# A nanobody against a Klenkia marina repressor domain

A tyrosine stands out among the largely aliphatic and charged residues of this mostly helical site, offering both an aromatic ring and a hydroxyl group. The target is the C-terminal region of a transcriptional repressor from Klenkia marina, and the binder is a 118-residue nanobody, with each chain numbered sequentially. All structures and effects on binding described here are computed, not measured.

Target sequence: MEDVLLAVLRTEPGPRPLPPVTSLREFLVATLSRTARGTAEPGVRRAATELLAAAAGDERIDEAFGDALADVRAEGHRWIAQARERGELRDDVDADTLLDLVAGAAYYPLLWRGRALAEDRVAAVVDLLLDGAARR

Starting binder sequence: QVQLVESGGGLVQPGGSLRLSCAASGFTFSRYLMNWYRQVPGQGLEWVTSIFSNGAARYADSVKGRFTVSRDNPKSTVSLQMNSLKPEDTGVYYCMALFVALPPDYHWGQGTQVTVSS

The predicted pose of the binder on its target:
Amino acid sequence: MEDVLLAVLRTEPGPRPLPPVTSLREFLVATLSRTARGTAEPGVRRAATELLAAAAGDERIDEAFGDALADVRAEGHRWIAQARERGELRDDVDADTLLDLVAGAAYYPLLWRGRALAEDRVAAVVDLLLDGAARR
Amino acid sequence: QVQLVESGGGLVQPGGSLRLSCAASGFTFSRYLMNWYRQVPGQGLEWVTSIFSNGAARYADSVKGRFTVSRDNPKSTVSLQMNSLKPEDTGVYYCMALFVALPPDYHWGQGTQVTVSS
């Protein structure tokens, strides 16, 4: 009999390095795929809701969380800047807005609907966002 | 290298006490929500308690009033004081660190066995 808990602990107990990527699209697909998988893990929904509730009631938690998120988002900002330098994005694309939309695709269904984003939906989501952000 | 190492498990009689400890290394401990989960034989993973970076804590109804979680951010440790133990508290207790992000960052310890039996 396979123990469900042992299977979870053995498969991927935490984030692993992203595979090598060569474009903004590849970066976003890899990032959102990892996020979809991670948000399906037991305990993530509960922990996320508890964190949001604590942050709403305690400014120190709110500020610490925001600072840590900024650190984590720096890689996405670098990829967006590179894509802009190559002329791939409209001039009015706001990097934080794009990254928020990517995160929202995973966390909104999880938090409000109790459903993790399916990994097979990731490419379609990223393509939808990038088609909207592309320079003509 | 990220590690979470639980200790303090053992065999105890009903009504007894145990103190579990979880030592963390390889990540910025103070930014993480620290959690205790337990695997009870024949059941799935059960959330026991969570403690936020500022020390605020939440508990499952089944352990409120009997268990107390604490953390020492400078030492990168979280502890679980378990009093008035019952046979139904028997299980493997896991420490788990979580940071909710894109993607989420989480780490599990290897677990420590707690057995409550006469």

In the starting model, the binder's CDR3 loop lies against the target's helices and forms a backbone hydrogen bond to that tyrosine, Tyr107. CDR1 and CDR2 add nonpolar contacts and salt bridges. Each mutant is made from, and compared with, the best design so far.

## CDR3 and the CDR1 edge

Mutating tyrosine 106 to leucine in CDR3 is predicted to have a neutral influence on binding. The tyrosine touches target Pro13 and Glu41, whereas leucine touches Glu41 and Val44, and binder Tyr94 loses contact with target Leu5. One nonpolar contact seems to replace another in this pose, and the starting design stays.

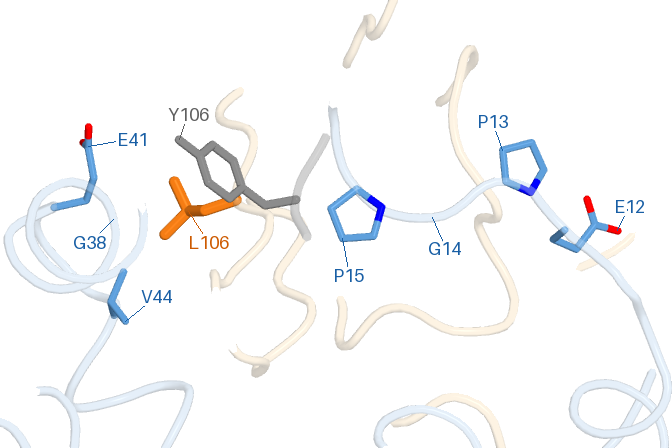
Tyrosine 106 to leucine near target Pro13, Glu41 and Val44, with the old side chain gray, the new one orange and target residues blue. Only one of the repeated predictions is pictured each time, with dashes for its possible hydrogen bonds; the text follows the consensus of the predictions, so the two can differ.

One would expect the arginine 31 to histidine mutant, altered in CDR1, to bind about as tightly as the starting design. Histidine keeps the contact with target Ala68 but gives up the salt bridge to Asp71, suggesting that this charge pair contributes little. Arginine is retained.

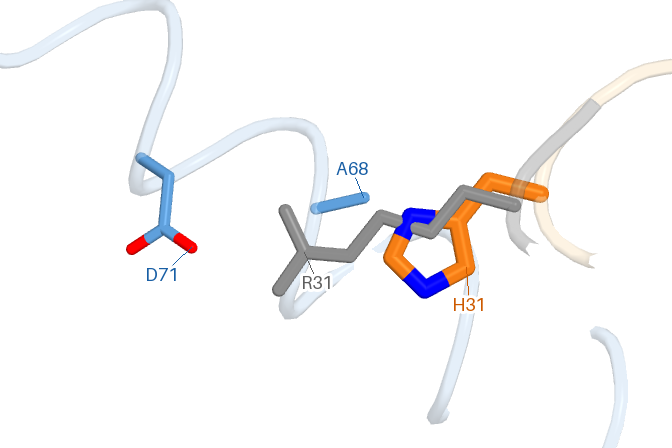
Arginine 31 to histidine beside target Ala68 and Asp71.

Alanine 101 to leucine, in CDR3, is classed as affinity-reducing in the prediction. The alanine's backbone hydrogen-bonds to target Tyr107, and the mutant cannot be placed reliably on the target. A larger side chain may crowd this close approach, so alanine stays.

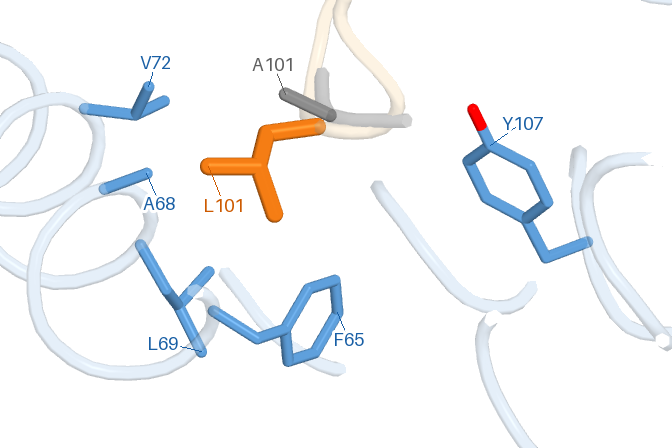
Alanine 101 to leucine among target Phe65, Ala68, Leu69, Val72 and Tyr107.

Combining phenylalanine 99 to alanine with proline 103 to phenylalanine in CDR3 is predicted to disfavor binding. Phe99 originally covers target Phe65, Ala68 and Val72, while Pro103 rests against Arg34 and Thr35. The mutant's pose is uncertain, and the pair is dropped. Lost hydrophobic surface, a changed loop shape or both could be responsible.

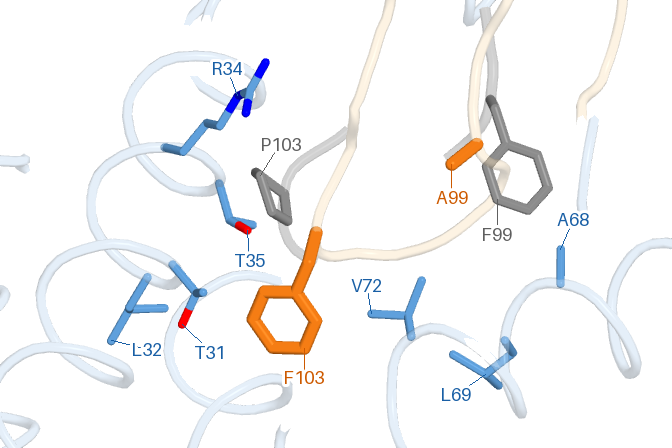
Phenylalanine 99 to alanine and proline 103 to phenylalanine, with target Arg34, Thr35, Ala68 and Val72.

The aspartate 105 to lysine mutant, also in CDR3, is expected to bind more tightly and becomes the best design so far. Aspartate touches target Pro15, whereas lysine has no persistent partner. Binder Leu98 gains target Ala48, target Phe65 passes from binder Phe99 to Val100, binder Tyr94 moves from Leu5 to Leu6, and binder Arg31 leaves Ala68. The charge reversal may suit the target's acidic Glu12 and Glu41, but no direct contact explains the gain.

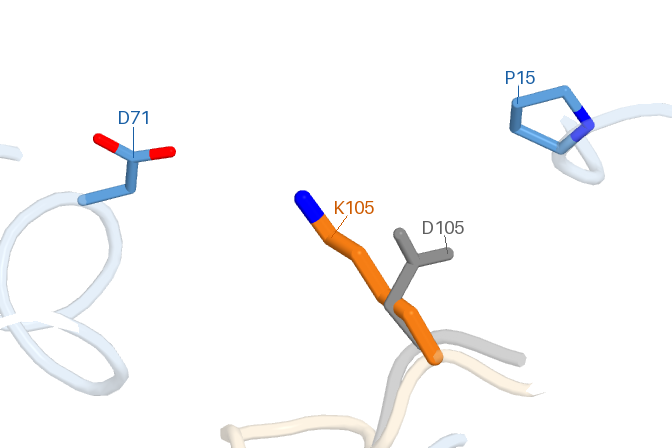
Aspartate 105 to lysine, with target Pro15 and Asp71.

## CDR3 along the target helices

Proline 104 to serine is predicted to be strongly affinity-reducing and is discarded. Proline sits against target Thr35, Gly38 and Thr39, and no dependable pose emerges with serine. A small polar side chain probably supplies too little nonpolar surface for this stretch of helix.

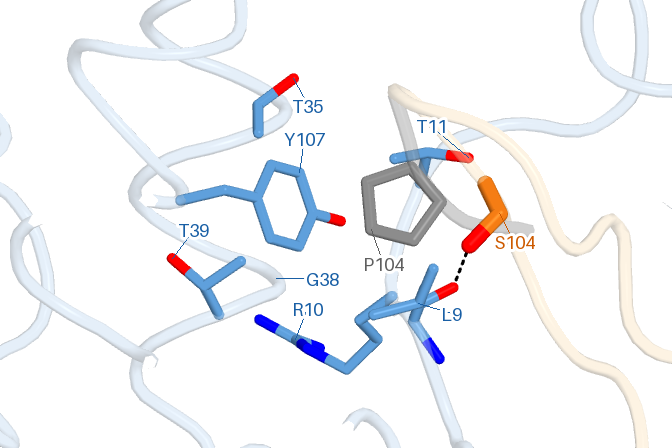
Proline 104 to serine near target Thr35, Gly38 and Thr39.

Valine 100 to phenylalanine disfavors binding in the model. Both side chains contact target Ala48, Leu51, Phe65 and Tyr107, but binder Leu98 loses Ala48, and binder Tyr106 loses a hydrogen bond to target Glu12 that is present in the Lys105 design. The ring finds no new partner and may displace the loop, so valine is kept.

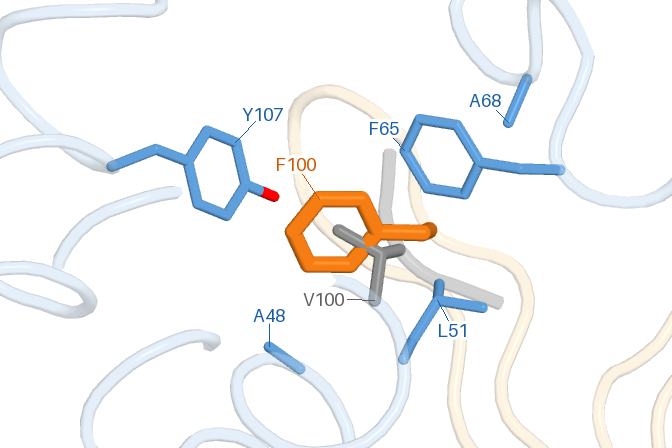
Valine 100 to phenylalanine among target Ala48, Leu51, Phe65 and Tyr107.

One would expect the proline 103 to asparagine mutant to bind far more weakly than the best design so far. Proline lies against target Arg34 and Thr35, while the mutant has no well-defined placement. Proline, which stays, may both restrain the loop and provide a compact nonpolar surface.

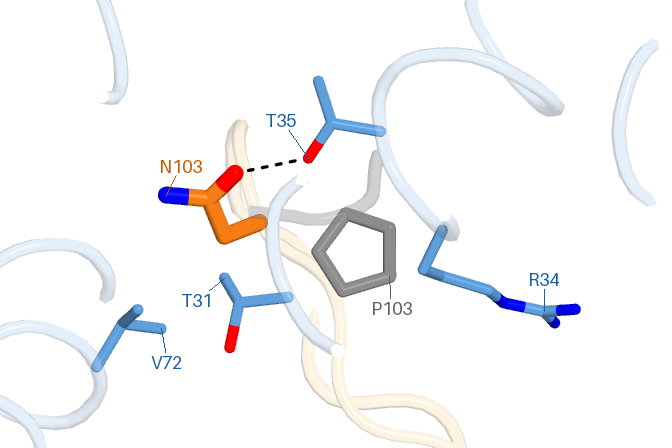
Proline 103 to asparagine beside target Arg34 and Thr35.

Tyrosine 106 to phenylalanine is computed to be strongly affinity-reducing and is not kept. The tyrosine now hydrogen-bonds to target Glu12 and touches Gly38, Glu41 and Val44; without its hydroxyl, the pose becomes unreliable. The hydrogen bond appears important here, and its absence from the starting design may explain why leucine is tolerated there.

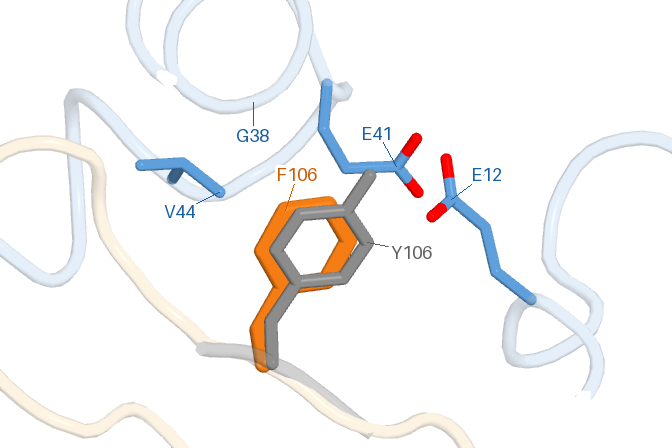
Tyrosine 106 to phenylalanine, laid onto the earlier design's pose, with target Glu12, Gly38, Glu41 and Val44.

Leucine 102 to tyrosine is predicted to disfavor binding strongly. Leucine fits among target Thr35, Val72, Ala103 and Tyr107, whereas the mutant does not settle into a credible complex. This mostly nonpolar recess probably cannot accommodate a longer ring with a polar tip, and leucine remains.

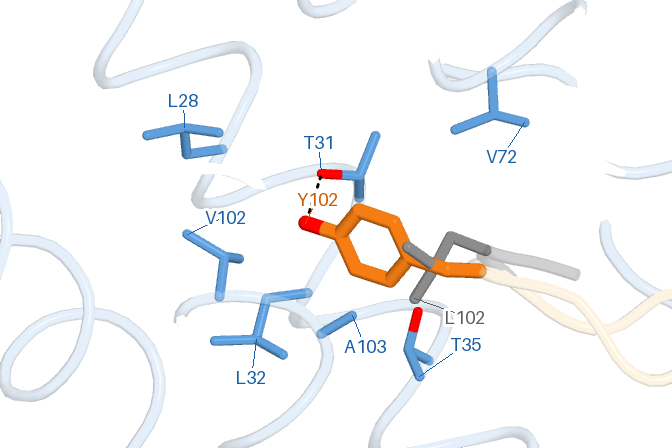
Leucine 102 to tyrosine among target Thr31, Leu32, Thr35, Val72, Val102 and Ala103.

The tyrosine 106 to serine mutant is expected to bind far more weakly and is set aside. No trustworthy pose replaces the tyrosine's contacts with target Glu12, Gly38, Glu41 and Val44. Serine has a hydroxyl, but is presumably too short to reach the glutamate or cover the neighboring surface.

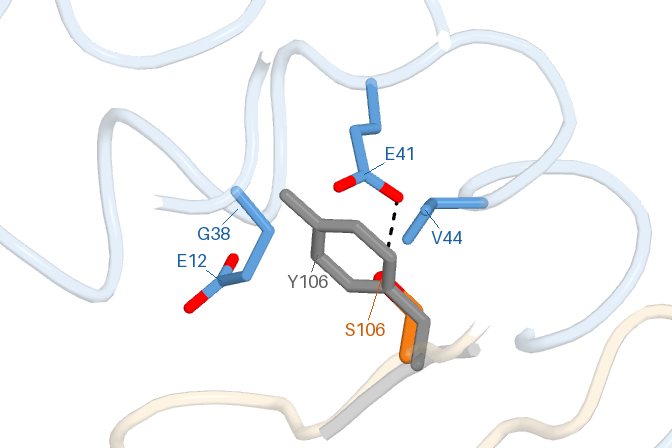
Tyrosine 106 to serine near target Glu12, Gly38, Glu41 and Val44.

## The surface around target Val44 and Ala47

Leucine 33 to phenylalanine in CDR1, together with proline 104 to leucine in CDR3, is predicted to be strongly affinity-enhancing. Leu33 touches only target Ala47, while Phe33 also reaches Glu50 and Leu51. Leu104 keeps target Thr35 and Gly38, exchanges Thr39 for Val44 and Tyr107, and adds a backbone hydrogen bond to Thr35, plausibly through the amide hydrogen that proline lacks.

Binder Leu102 and Pro103 leave Thr35, the former gaining target Leu32 and Val102 and the latter Thr31, while binder Asn54 loses its hydrogen bond to target Asp58. Broader nonpolar coverage probably helps, although neither mutation can be credited separately. Both are carried forward.

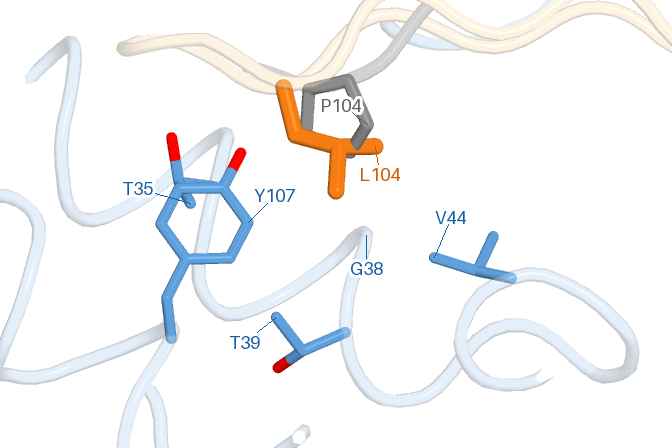
Proline 104 to leucine among target Thr35, Gly38, Thr39, Val44 and Tyr107.

Pairing leucine 98 to phenylalanine with histidine 107 to aspartate in CDR3 disfavors binding in the prediction. Phe98 adds target Ala48 to leucine's contacts with Val44 and Ala47. Binder His107 only grazes target Pro13, Gly14 and Pro15, whereas aspartate hydrogen-bonds to the Gly14 backbone. Binder Val100 loses Ala48, Phe99 regains Phe65, and Met96 shifts from Val44 to Ala47. These contacts do not readily explain the decline, and neither mutation is kept.

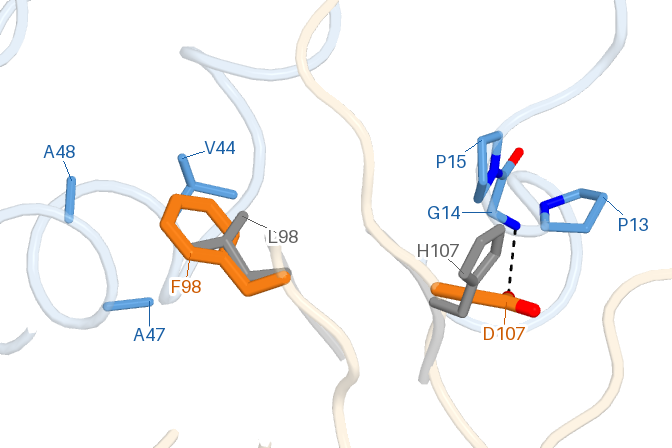
Leucine 98 to phenylalanine and histidine 107 to aspartate, with target Pro13, Gly14, Pro15, Val44, Ala47 and Ala48.

One would expect the CDR3 mutant combining leucine 98 to aspartate and alanine 101 to glutamate to bind far more weakly. Leu98 originally covers target Val44 and Ala47, and the Ala101 backbone bonds to target Tyr107. The mutant adopts a different pose, with Asp98 forming a salt bridge to target Arg34 and Glu101 touching Ala47. The negative charges probably suit the original nonpolar surface poorly, though their effects cannot be separated. Both are dropped.

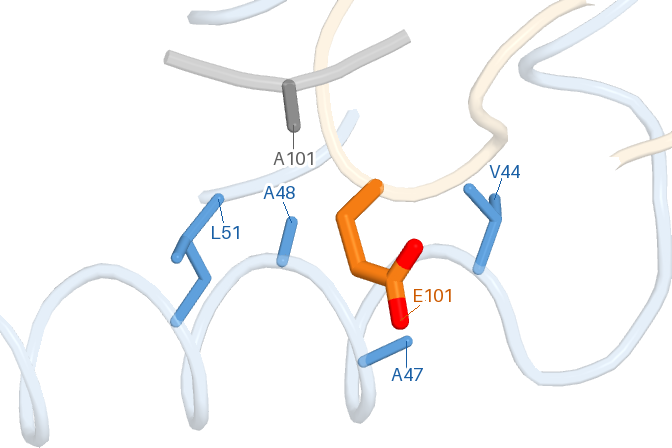
Alanine 101 to glutamate, with the old binder laid onto the new pose, near target Val44, Ala47, Ala48 and Leu51.

## Target Glu41 and the CDR2 edge

Tyrosine 106 to phenylalanine, now in the design carrying Phe33 and Leu104, is predicted to be affinity-reducing. Here tyrosine hydrogen-bonds to target Glu41 and touches Pro15 and Gly38. Phenylalanine stays against Gly38 and Glu41 and exchanges Pro15 for Val44, but cannot form the hydrogen bond; binder Val100 also loses target Phe65. The hydroxyl again appears useful, and tyrosine stays.

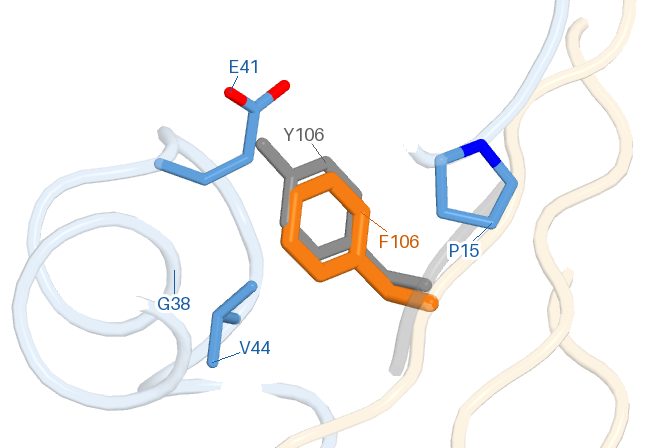
Tyrosine 106 to phenylalanine near target Pro15, Gly38, Glu41 and Val44.

Asparagine 54 to valine in CDR2 is predicted to favor binding strongly and is kept. Asparagine, no longer bonded to target Asp58, only brushes Arg60 and Ile61, whereas valine rests against both. Binder Phe52 moves from target Leu51 and Ala54 to Ala64 and Phe65, binder Arg58 gains Ala53, and binder Arg31 loses some contact with Asp71. Valine likely suits the isoleucine and the arginine's aliphatic stem better than an unpaired amide does.

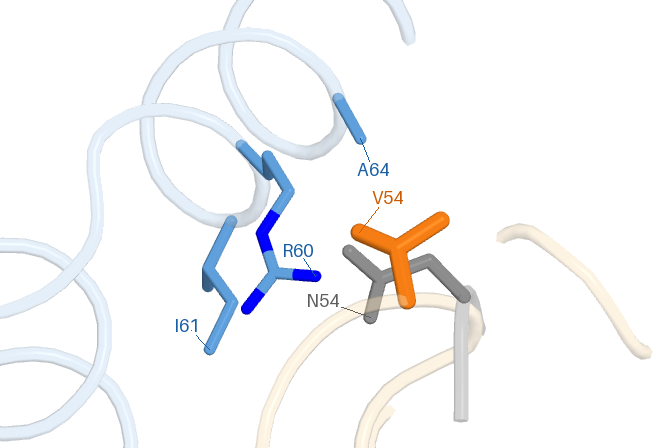
Asparagine 54 to valine beside target Arg60, Ile61 and Ala64.

## What the target wants from a binder

The best design overall carries leucine 33 to phenylalanine, asparagine 54 to valine, proline 104 to leucine and aspartate 105 to lysine. Its interface is modelled with confidence, and it is predicted to bind far better than the starting design.

Final binder sequence: QVQLVESGGGLVQPGGSLRLSCAASGFTFSRYFMNWYRQVPGQGLEWVTSIFSVGAARYADSVKGRFTVSRDNPKSTVSLQMNSLKPEDTGVYYCMALFVALPLKYHWGQGTQVTVSS

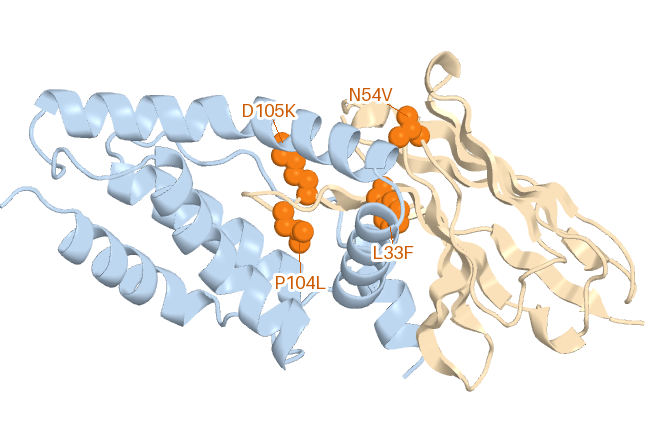
The whole final complex, with the target pale blue, the binder pale orange and side chains that differ from the start as orange spheres.

The predictions favor a closely fitted, nonpolar CDR3. Binder Val100 and Ala101 sit against target Tyr107, Leu102 fills the recess by target Val102 and Ala103, and Pro103 lies against Thr31 and Arg34. Binder Leu98 and Phe99 cover the patches around target Val44 and Phe65, respectively, although both are varied only in double mutants.

The modelled interface also favors Phe33 and Leu104, introduced together, and a compact hydrophobic residue at binder position 54 against target Ile61. Position 106 prefers tyrosine once its hydroxyl can reach target Glu12 or Glu41. Lysine is favored over aspartate at 105, while the Arg31 salt bridge seems dispensable in the starting design.

The predictions argue against bulkier side chains at binder positions 100 to 102, small polar replacements at 103, 104 and 106, and paired acidic residues at 98 and 101.